Interviewer: The target is a BrnT family toxin from Chloroflexota: MFVPLLFRTEQPCILIDEECVGDELREQVIGMTEDWRVLRVIYTFREEVIRIISARTATPAERRAYEEA

The starting antibody Fv, numbered sequentially along each chain, is: VH: QVQLVQSGAEVKKPGSSVKVSCKASGGSLYFHRISWVRQAPGQGLEWMGGIRLSRGTANYAQKFQGRVTITADESTSTAYMELSSLRSEDTAVYYCARGHNKGFGPPLFSLGTLDIWGQGTTVTVSS VL: QSALTQPASVSASPGQSITISCTGTSSDVRYFYAVSWYQQHPGKAPKLLIFDASRRASGVSHRFSGSKSGNTASLTISGLQAEDEADYYCSSFDSRRRVVFGTGTKVTVL

Structure prediction before any mutation:
Amino acid sequence: MFVPLLFRTEQPCILIDEECVGDELREQVIGMTEDWRVLRVIYTFREEVIRIISARTATPAERRAYEEA
Amino acid sequence: QVQLVQSGAEVKKPGSSVKVSCKASGGSLYFHRISWVRQAPGQGLEWMGGIRLSRGTANYAQKFQGRVTITADESTSTAYMELSSLRSEDTAVYYCARGHNKGFGPPLFSLGTLDIWGQGTTVTVSS
Amino acid sequence: QSALTQPASVSASPGQSITISCTGTSSDVRYFYAVSWYQQHPGKAPKLLIFDASRRASGVSHRFSGSKSGNTASLTISGLQAEDEADYYCSSFDSRRRVVFGTGTKVTVL
Repeated sequence: MFVPLLFRTEQPCILIDEECVGDELREQVIGMTEDWRVLRVIYTFREEVIRIISARTATPAERRAYEEA
Repeated sequence: QVQLVQSGAEVKKPGSSVKVSCKASGGSLYFHRISWVRQAPGQGLEWMGGIRLSRGTANYAQKFQGRVTITADESTSTAYMELSSLRSEDTAVYYCARGHNKGFGPPLFSLGTLDIWGQGTTVTVSS
Repeated sequence: QSALTQPASVSASPGQSITISCTGTSSDVRYFYAVSWYQQHPGKAPKLLIFDASRRASGVSHRFSGSKSGNTASLTISGLQAEDEADYYCSSFDSRRRVVFGTGTKVTVL
């Protein structure tokens, strides 16, 4: 499962965007890693499998929004 | 705490349009979706569409595609739903509701969760 | 458009437990992982009770619990009280990111 392997399970993920590309649904989330980094991740969920499309460090504005949420 | 306050009741004639507003107070909706849900007298809940305020893009239930327009003004934390070509069967209570956006797993599942609801706006369509 | 099927009505006496089912009836049942439940009293807006199938919303009595198995989600109300008399809706979303509500269940306290 995506969250237990990348993000800390005791910290929330925040869904910030979603879109369909073709028939593929993509979600963008902000979450906290085990080493306390805040990442913005784009992933898909198909047939109970999560595939990460991209991941990057959150910008200062995104990190602030995560911490304030 | 966040509250959603909707515009007042409307009485409309067939063929006209109605626009209902939904304003958030006590918090930001920047990272939230707002959905519109209606309920005809004695009937169940029916989702019409929703909008992500930060992106300003809307999606709609197939039944309402072409008749409903959902918009938002992020600067005022306000969403709008406009329904055109009104018919008597559009008589209903119209709710706005905030989409839950926090989760401890893939948030795909959060899109169907509506955690804060407005008070409802009664729209009556009569000739 | 797919629908979530609920029994039309359920009744029981105070203190008893009831269970309301919510069953997916189409290919969209694979999105059943994020079922939410709402309570609606007459003339009032719906109120979120349960999300993510089993997580209780803030301030909701522990008498309400949710579960799922296969293509069916369930809401259980234990220790039934008069104020539990209301309509109950399940919700999820379909394969096109559209929110879907169940058909609704009227709970009557005898």

Designer: Every structure and effect on binding here is computed, not measured.

Interviewer: Does the first trial, heavy R52K with light Y33P, enhance predicted affinity?

Designer: No, it diminishes it. Lysine keeps the salt bridge to target E18 but loses arginine's backbone hydrogen bond to I16 and its packing against I16 and D17. Light P33 also gives up target F45. The start remains the baseline.

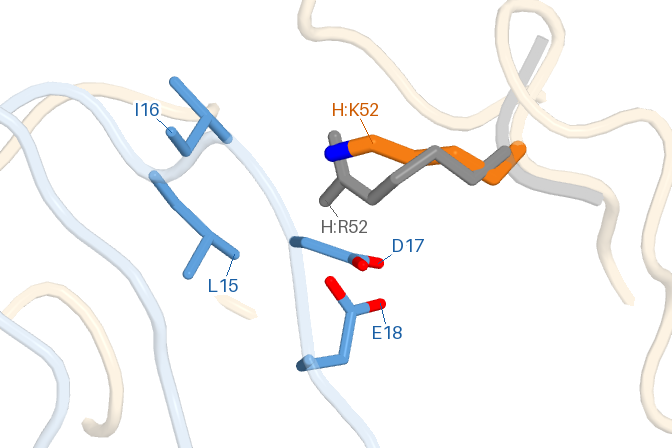
Heavy R52K near target I16, D17 and E18, with the old side chain gray, the new one orange and target residues blue. Here and below, any dashes link polar atoms that lie close in one sampled model; the text counts only contacts that most of the models share.

Interviewer: Do heavy N101V and K102V make the association less stable?

Designer: Yes, it is predicted to be less stable. The original residues hydrogen-bond to the backbone of target L15 and A69, respectively. The variant cannot be placed reliably, so its contacts offer no explanation.

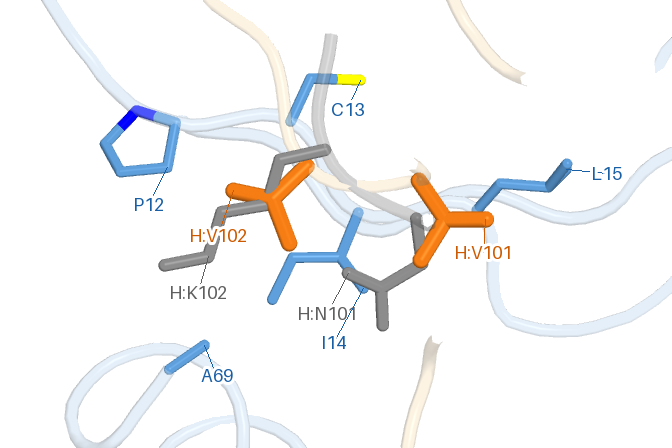
Heavy N101V and K102V near target I14, L15 and A69.

Interviewer: Do heavy F31W and P106I leave affinity intact?

Designer: Predicted affinity actually increases, making this the baseline. Tryptophan covers target I16 and A65 as phenylalanine does. Isoleucine keeps target Y43 and I50 and adds F7 and V29, plausibly filling that hydrophobic patch better, though either substitution could be responsible.

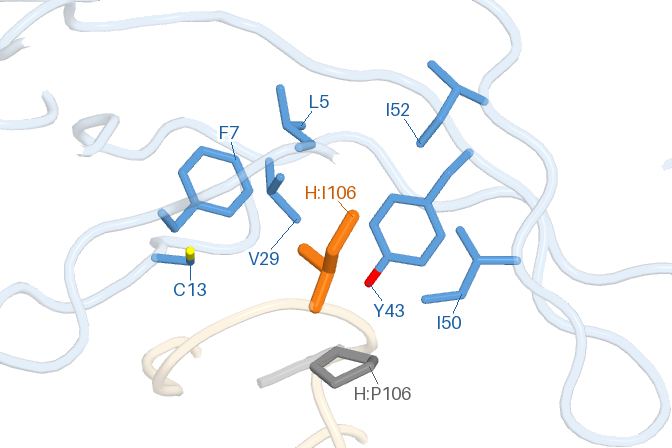
Heavy P106I among target F7, V29, Y43 and I50.

Interviewer: Which way does affinity move with heavy F104Y and light R97K?

Designer: Upward, in the prediction, and both carry forward. Tyrosine lies against target E10, Q11 and P12 just as phenylalanine does, and its hydroxyl may suit that polar loop. Lysine keeps target C20 but loses L25. The contacts don't clearly explain the gain.

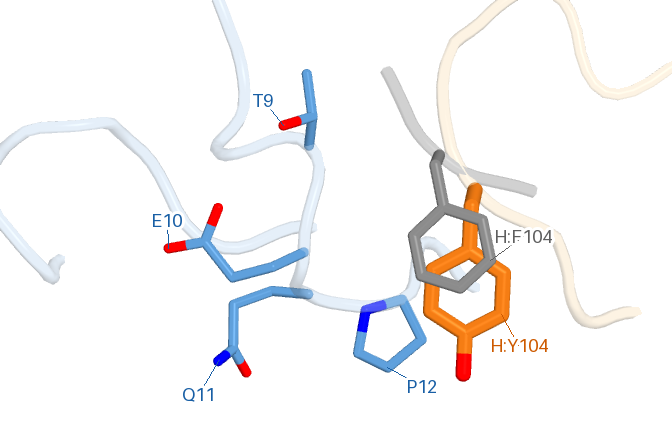
Heavy F104Y beside target E10, Q11 and P12.

Interviewer: How would heavy G103P with light Y33F fare?

Designer: Likely worse than the baseline. The backbone bond to target C13 and the ring contact with F45 both survive, but heavy I106 loses target F7, Y43 and I50. Rigid proline may reshape the heavy CDR3 loop.

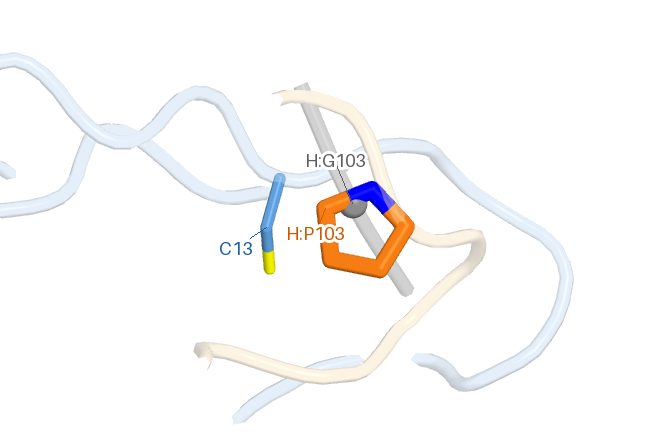
Heavy G103P beside target C13.

Interviewer: Does heavy G103P with light K97R enhance affinity?

Designer: No, predicted affinity is greatly diminished. Arginine adds target E18 to its C20 contact, and proline still bonds to C13. However, heavy K102 loses target P12 and I14, and heavy I106 loses I50, again suggesting a disturbed loop.

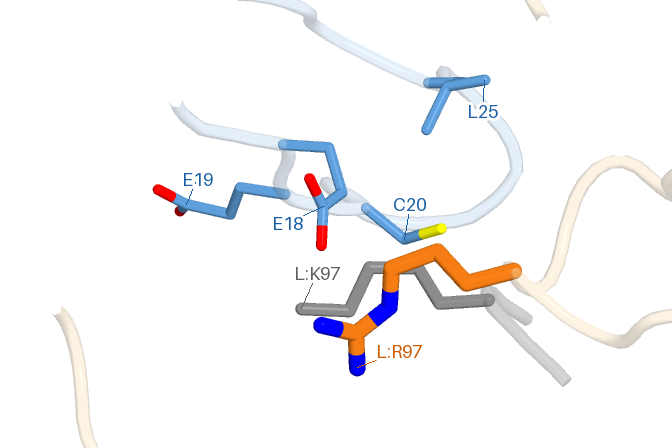
Light K97R near target E18 and C20.

Interviewer: Do heavy I106W and light K97G destabilize the association?

Designer: No, modelled stability is about the same, so the baseline stays. Bulky tryptophan keeps target I50 and trades F7 and Y43 for P4. Glycine gives up target C20, which light R96 picks up, perhaps compensating.

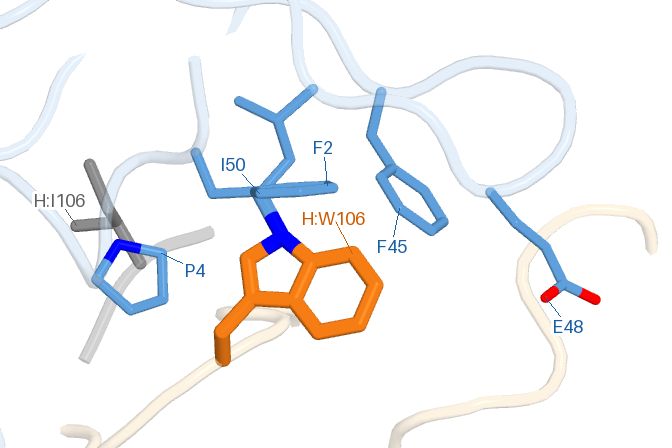
Heavy I106W near target P4 and I50, with the old binder laid onto the new pose.

Interviewer: Is affinity intact with heavy R52K and P107Q?

Designer: No, predicted affinity drops sharply. Lysine again holds only target E18. Proline rests against target Y43, F45 and I50, whereas glutamine finds no lasting contact, perhaps being too polar for that surface. Neighboring heavy I106 loses Y43 and I50 too.

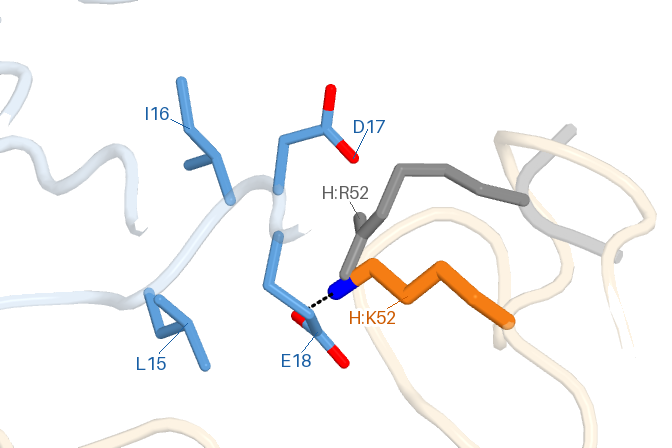
Heavy R52K beside target I16, D17 and E18.

Interviewer: Where do heavy Y104R and light Y31A take affinity?

Designer: Steeply downward, by prediction. Arginine only grazes target T9 through C13, where tyrosine sits against E10, Q11 and P12. Light position 31 has no consistent contact either way, so I suspect the lost heavy ring, although this trial doesn't isolate it.

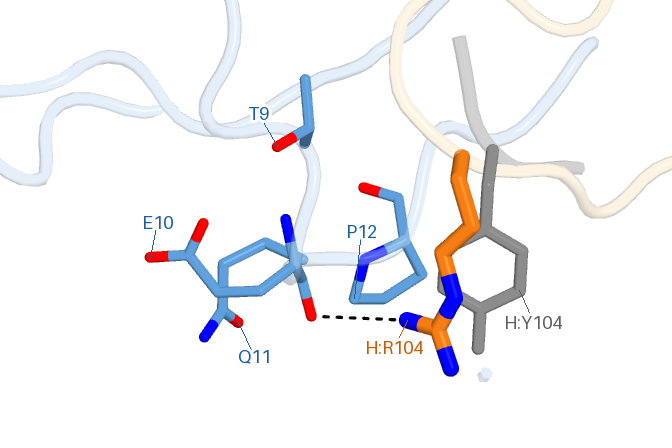
Heavy Y104R near target E10, Q11 and P12.

Interviewer: How would the binder fare with heavy W31F and I106P?

Designer: Likely worse than the baseline. These reversions cost position 31 its contact with target E62, and position 106 its contact with F7. That supports the larger pair without telling us which member matters more.

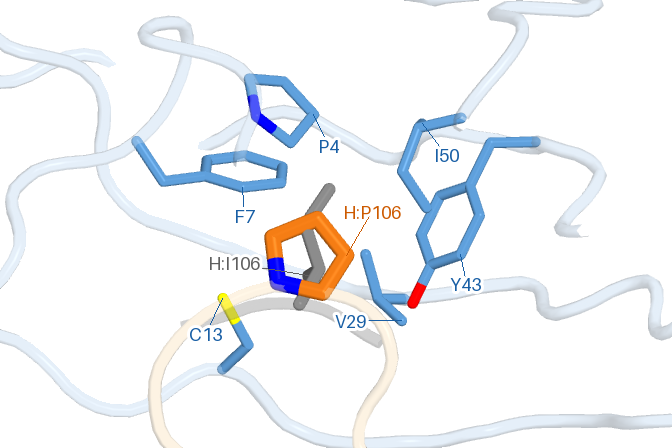
Heavy I106P near target F7, Y43 and I50.

Interviewer: Do heavy P107L and light K97N enhance affinity?

Designer: No, computed affinity is diminished, and the binder shifts position. Leucine reaches target F7, Y43 and I50 and makes a backbone hydrogen bond with Y43, but heavy I106 loses F7 and Y43. Leucine may simply displace its neighbor. Asparagine swaps target C20 for L25.

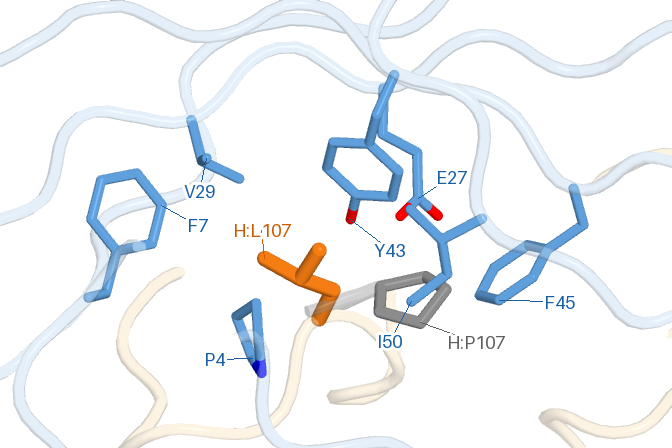
Heavy P107L among target F7, Y43 and I50.

Interviewer: Is the association less stable with heavy G105N and light Y33T?

Designer: No, predicted stability is about the same, and neither is kept. Glycine only brushes target C13, tyrosine touches F45, and neither replacement holds a contact. The light chain's hold on F45 therefore seems dispensable.

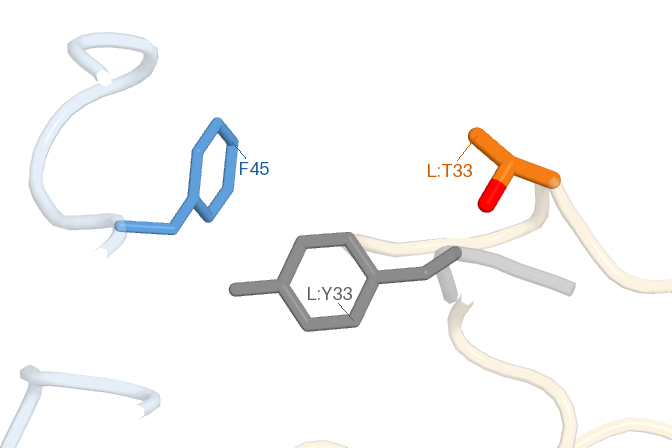
Light Y33T near target F45.

Interviewer: Do heavy R33F and P107I preserve affinity?

Designer: No, modelled affinity drops. Uncharged phenylalanine cannot replace the salt bridge to target E18. Isoleucine makes a backbone hydrogen bond with target Y43 but loses proline's packing on Y43, F45 and I50. Either loss could matter.

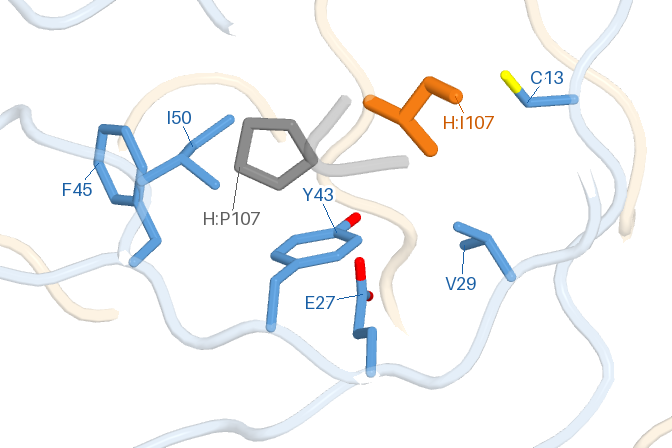
Heavy P107I near target Y43, F45 and I50.

Interviewer: Which way does affinity go with heavy G103Y and L111S?

Designer: Upward, as predicted, giving a new baseline. Tyrosine keeps the backbone bond to target C13 and adds packing against L15. Serine adds a hydrogen bond to target E18, plausibly a better match for a carboxylate than leucine is. Heavy P107 also moves from target Y43, F45 and I50 onto L15 and V29. The credit belongs to the pair.

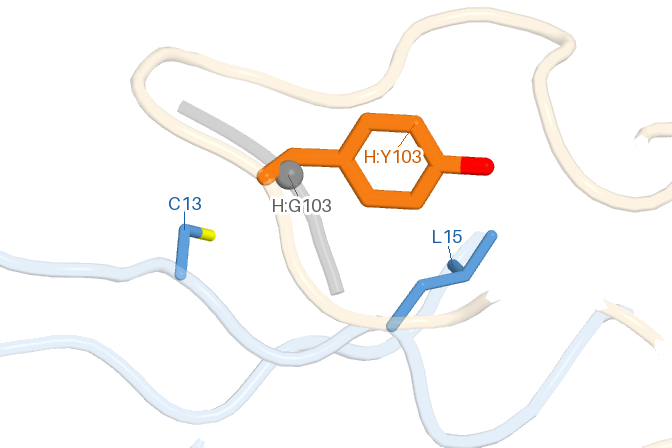
Heavy G103Y beside target C13 and L15.

Interviewer: How would heavy R52K with light K97Y compare?

Designer: Likely far worse than the baseline. Heavy K52 keeps both polar bonds, to target I16 and E18, but loses packing against I16, as in every R52K trial. Arginine's broad, flat tip may fit better there. Light Y97 trades target E19 for L25 and removes a positive charge beside acidic residues, while heavy Y103 loses target L15.

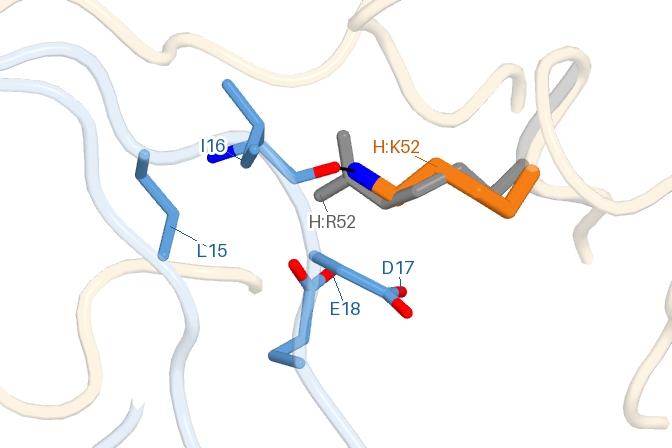
Heavy R52K near target I16, D17 and E18.

Interviewer: Is affinity enhanced by heavy N101D and light S95G?

Designer: No, predicted affinity is diminished. Aspartate keeps the backbone bond to target L15 but stops packing against it, and its charge may be unwelcome near acidic D17 and E18. Light position 95 only skims the target before and after.

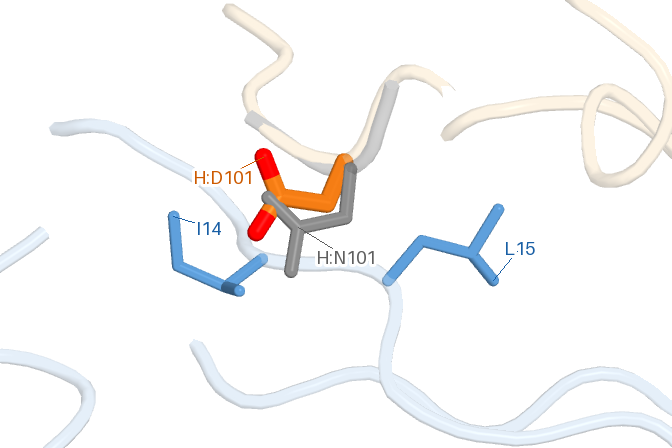
Heavy N101D beside target I14 and L15.

Interviewer: Do heavy Y103V and P107L make the association less stable?

Designer: Yes, much less stable in the model. Valine retains target C13 and L15, but leucine leaves proline's place on L15 and V29 and hardly reaches E27 and Y43. Heavy Y104 also loses target E10 and Q11, suggesting that the loop seats less well.

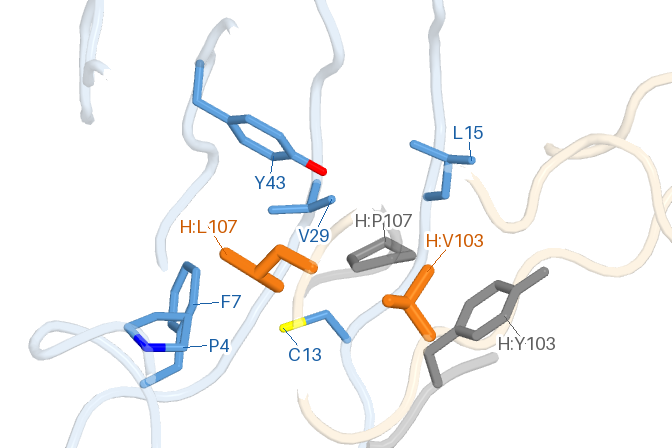
Heavy Y103V and P107L near target C13, L15, V29 and Y43.

Interviewer: Which design comes out best overall?

Designer: The one carrying heavy F31W, G103Y, F104Y, P106I and L111S with light R97K. It is predicted to bind far better than the start, with moderate confidence in the interface.

Its sequence is: VH: QVQLVQSGAEVKKPGSSVKVSCKASGGSLYWHRISWVRQAPGQGLEWMGGIRLSRGTANYAQKFQGRVTITADESTSTAYMELSSLRSEDTAVYYCARGHNKYYGIPLFSSGTLDIWGQGTTVTVSS VL: QSALTQPASVSASPGQSITISCTGTSSDVRYFYAVSWYQQHPGKAPKLLIFDASRRASGVSHRFSGSKSGNTASLTISGLQAEDEADYYCSSFDSRKRVVFGTGTKVTVL

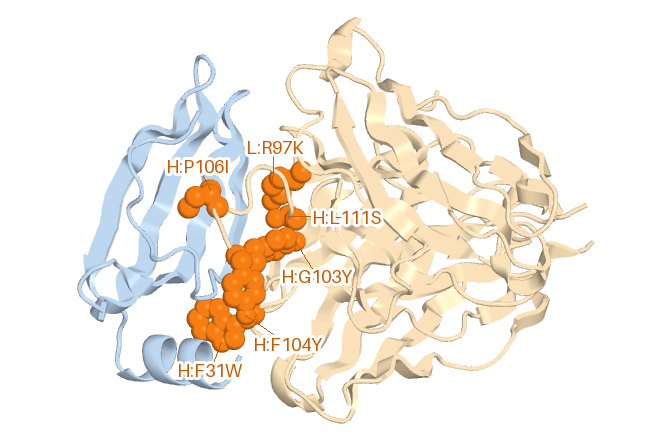
The final complex, with the target pale blue, the binder pale orange and side chains that differ from the start as orange spheres.

Interviewer: What does this target want from a binder?

Designer: The predictions favor a heavy CDR3 that pairs with the backbone of target C13 and L15 through heavy 103 and 101, then covers the nearby hydrophobic surface. That means tyrosines at heavy 103 and 104, a sizeable hydrophobic residue at 106 for target F7, Y43 and I50, and proline at 107. Tryptophan at heavy 31 suits target I16, E62 and A65.

Around acidic target D17 to E19, they favor arginines at heavy 33, 52 and 55, a small hydrogen-bond donor at heavy 111, and lysine at light 97, though that position seems less strict.

They disfavor lysine at heavy 52, proline at 103, arginine at 104, valine or aspartate at 101, and every replacement tried for heavy P107. Because substitutions always come in pairs here, each single-position preference remains an inference.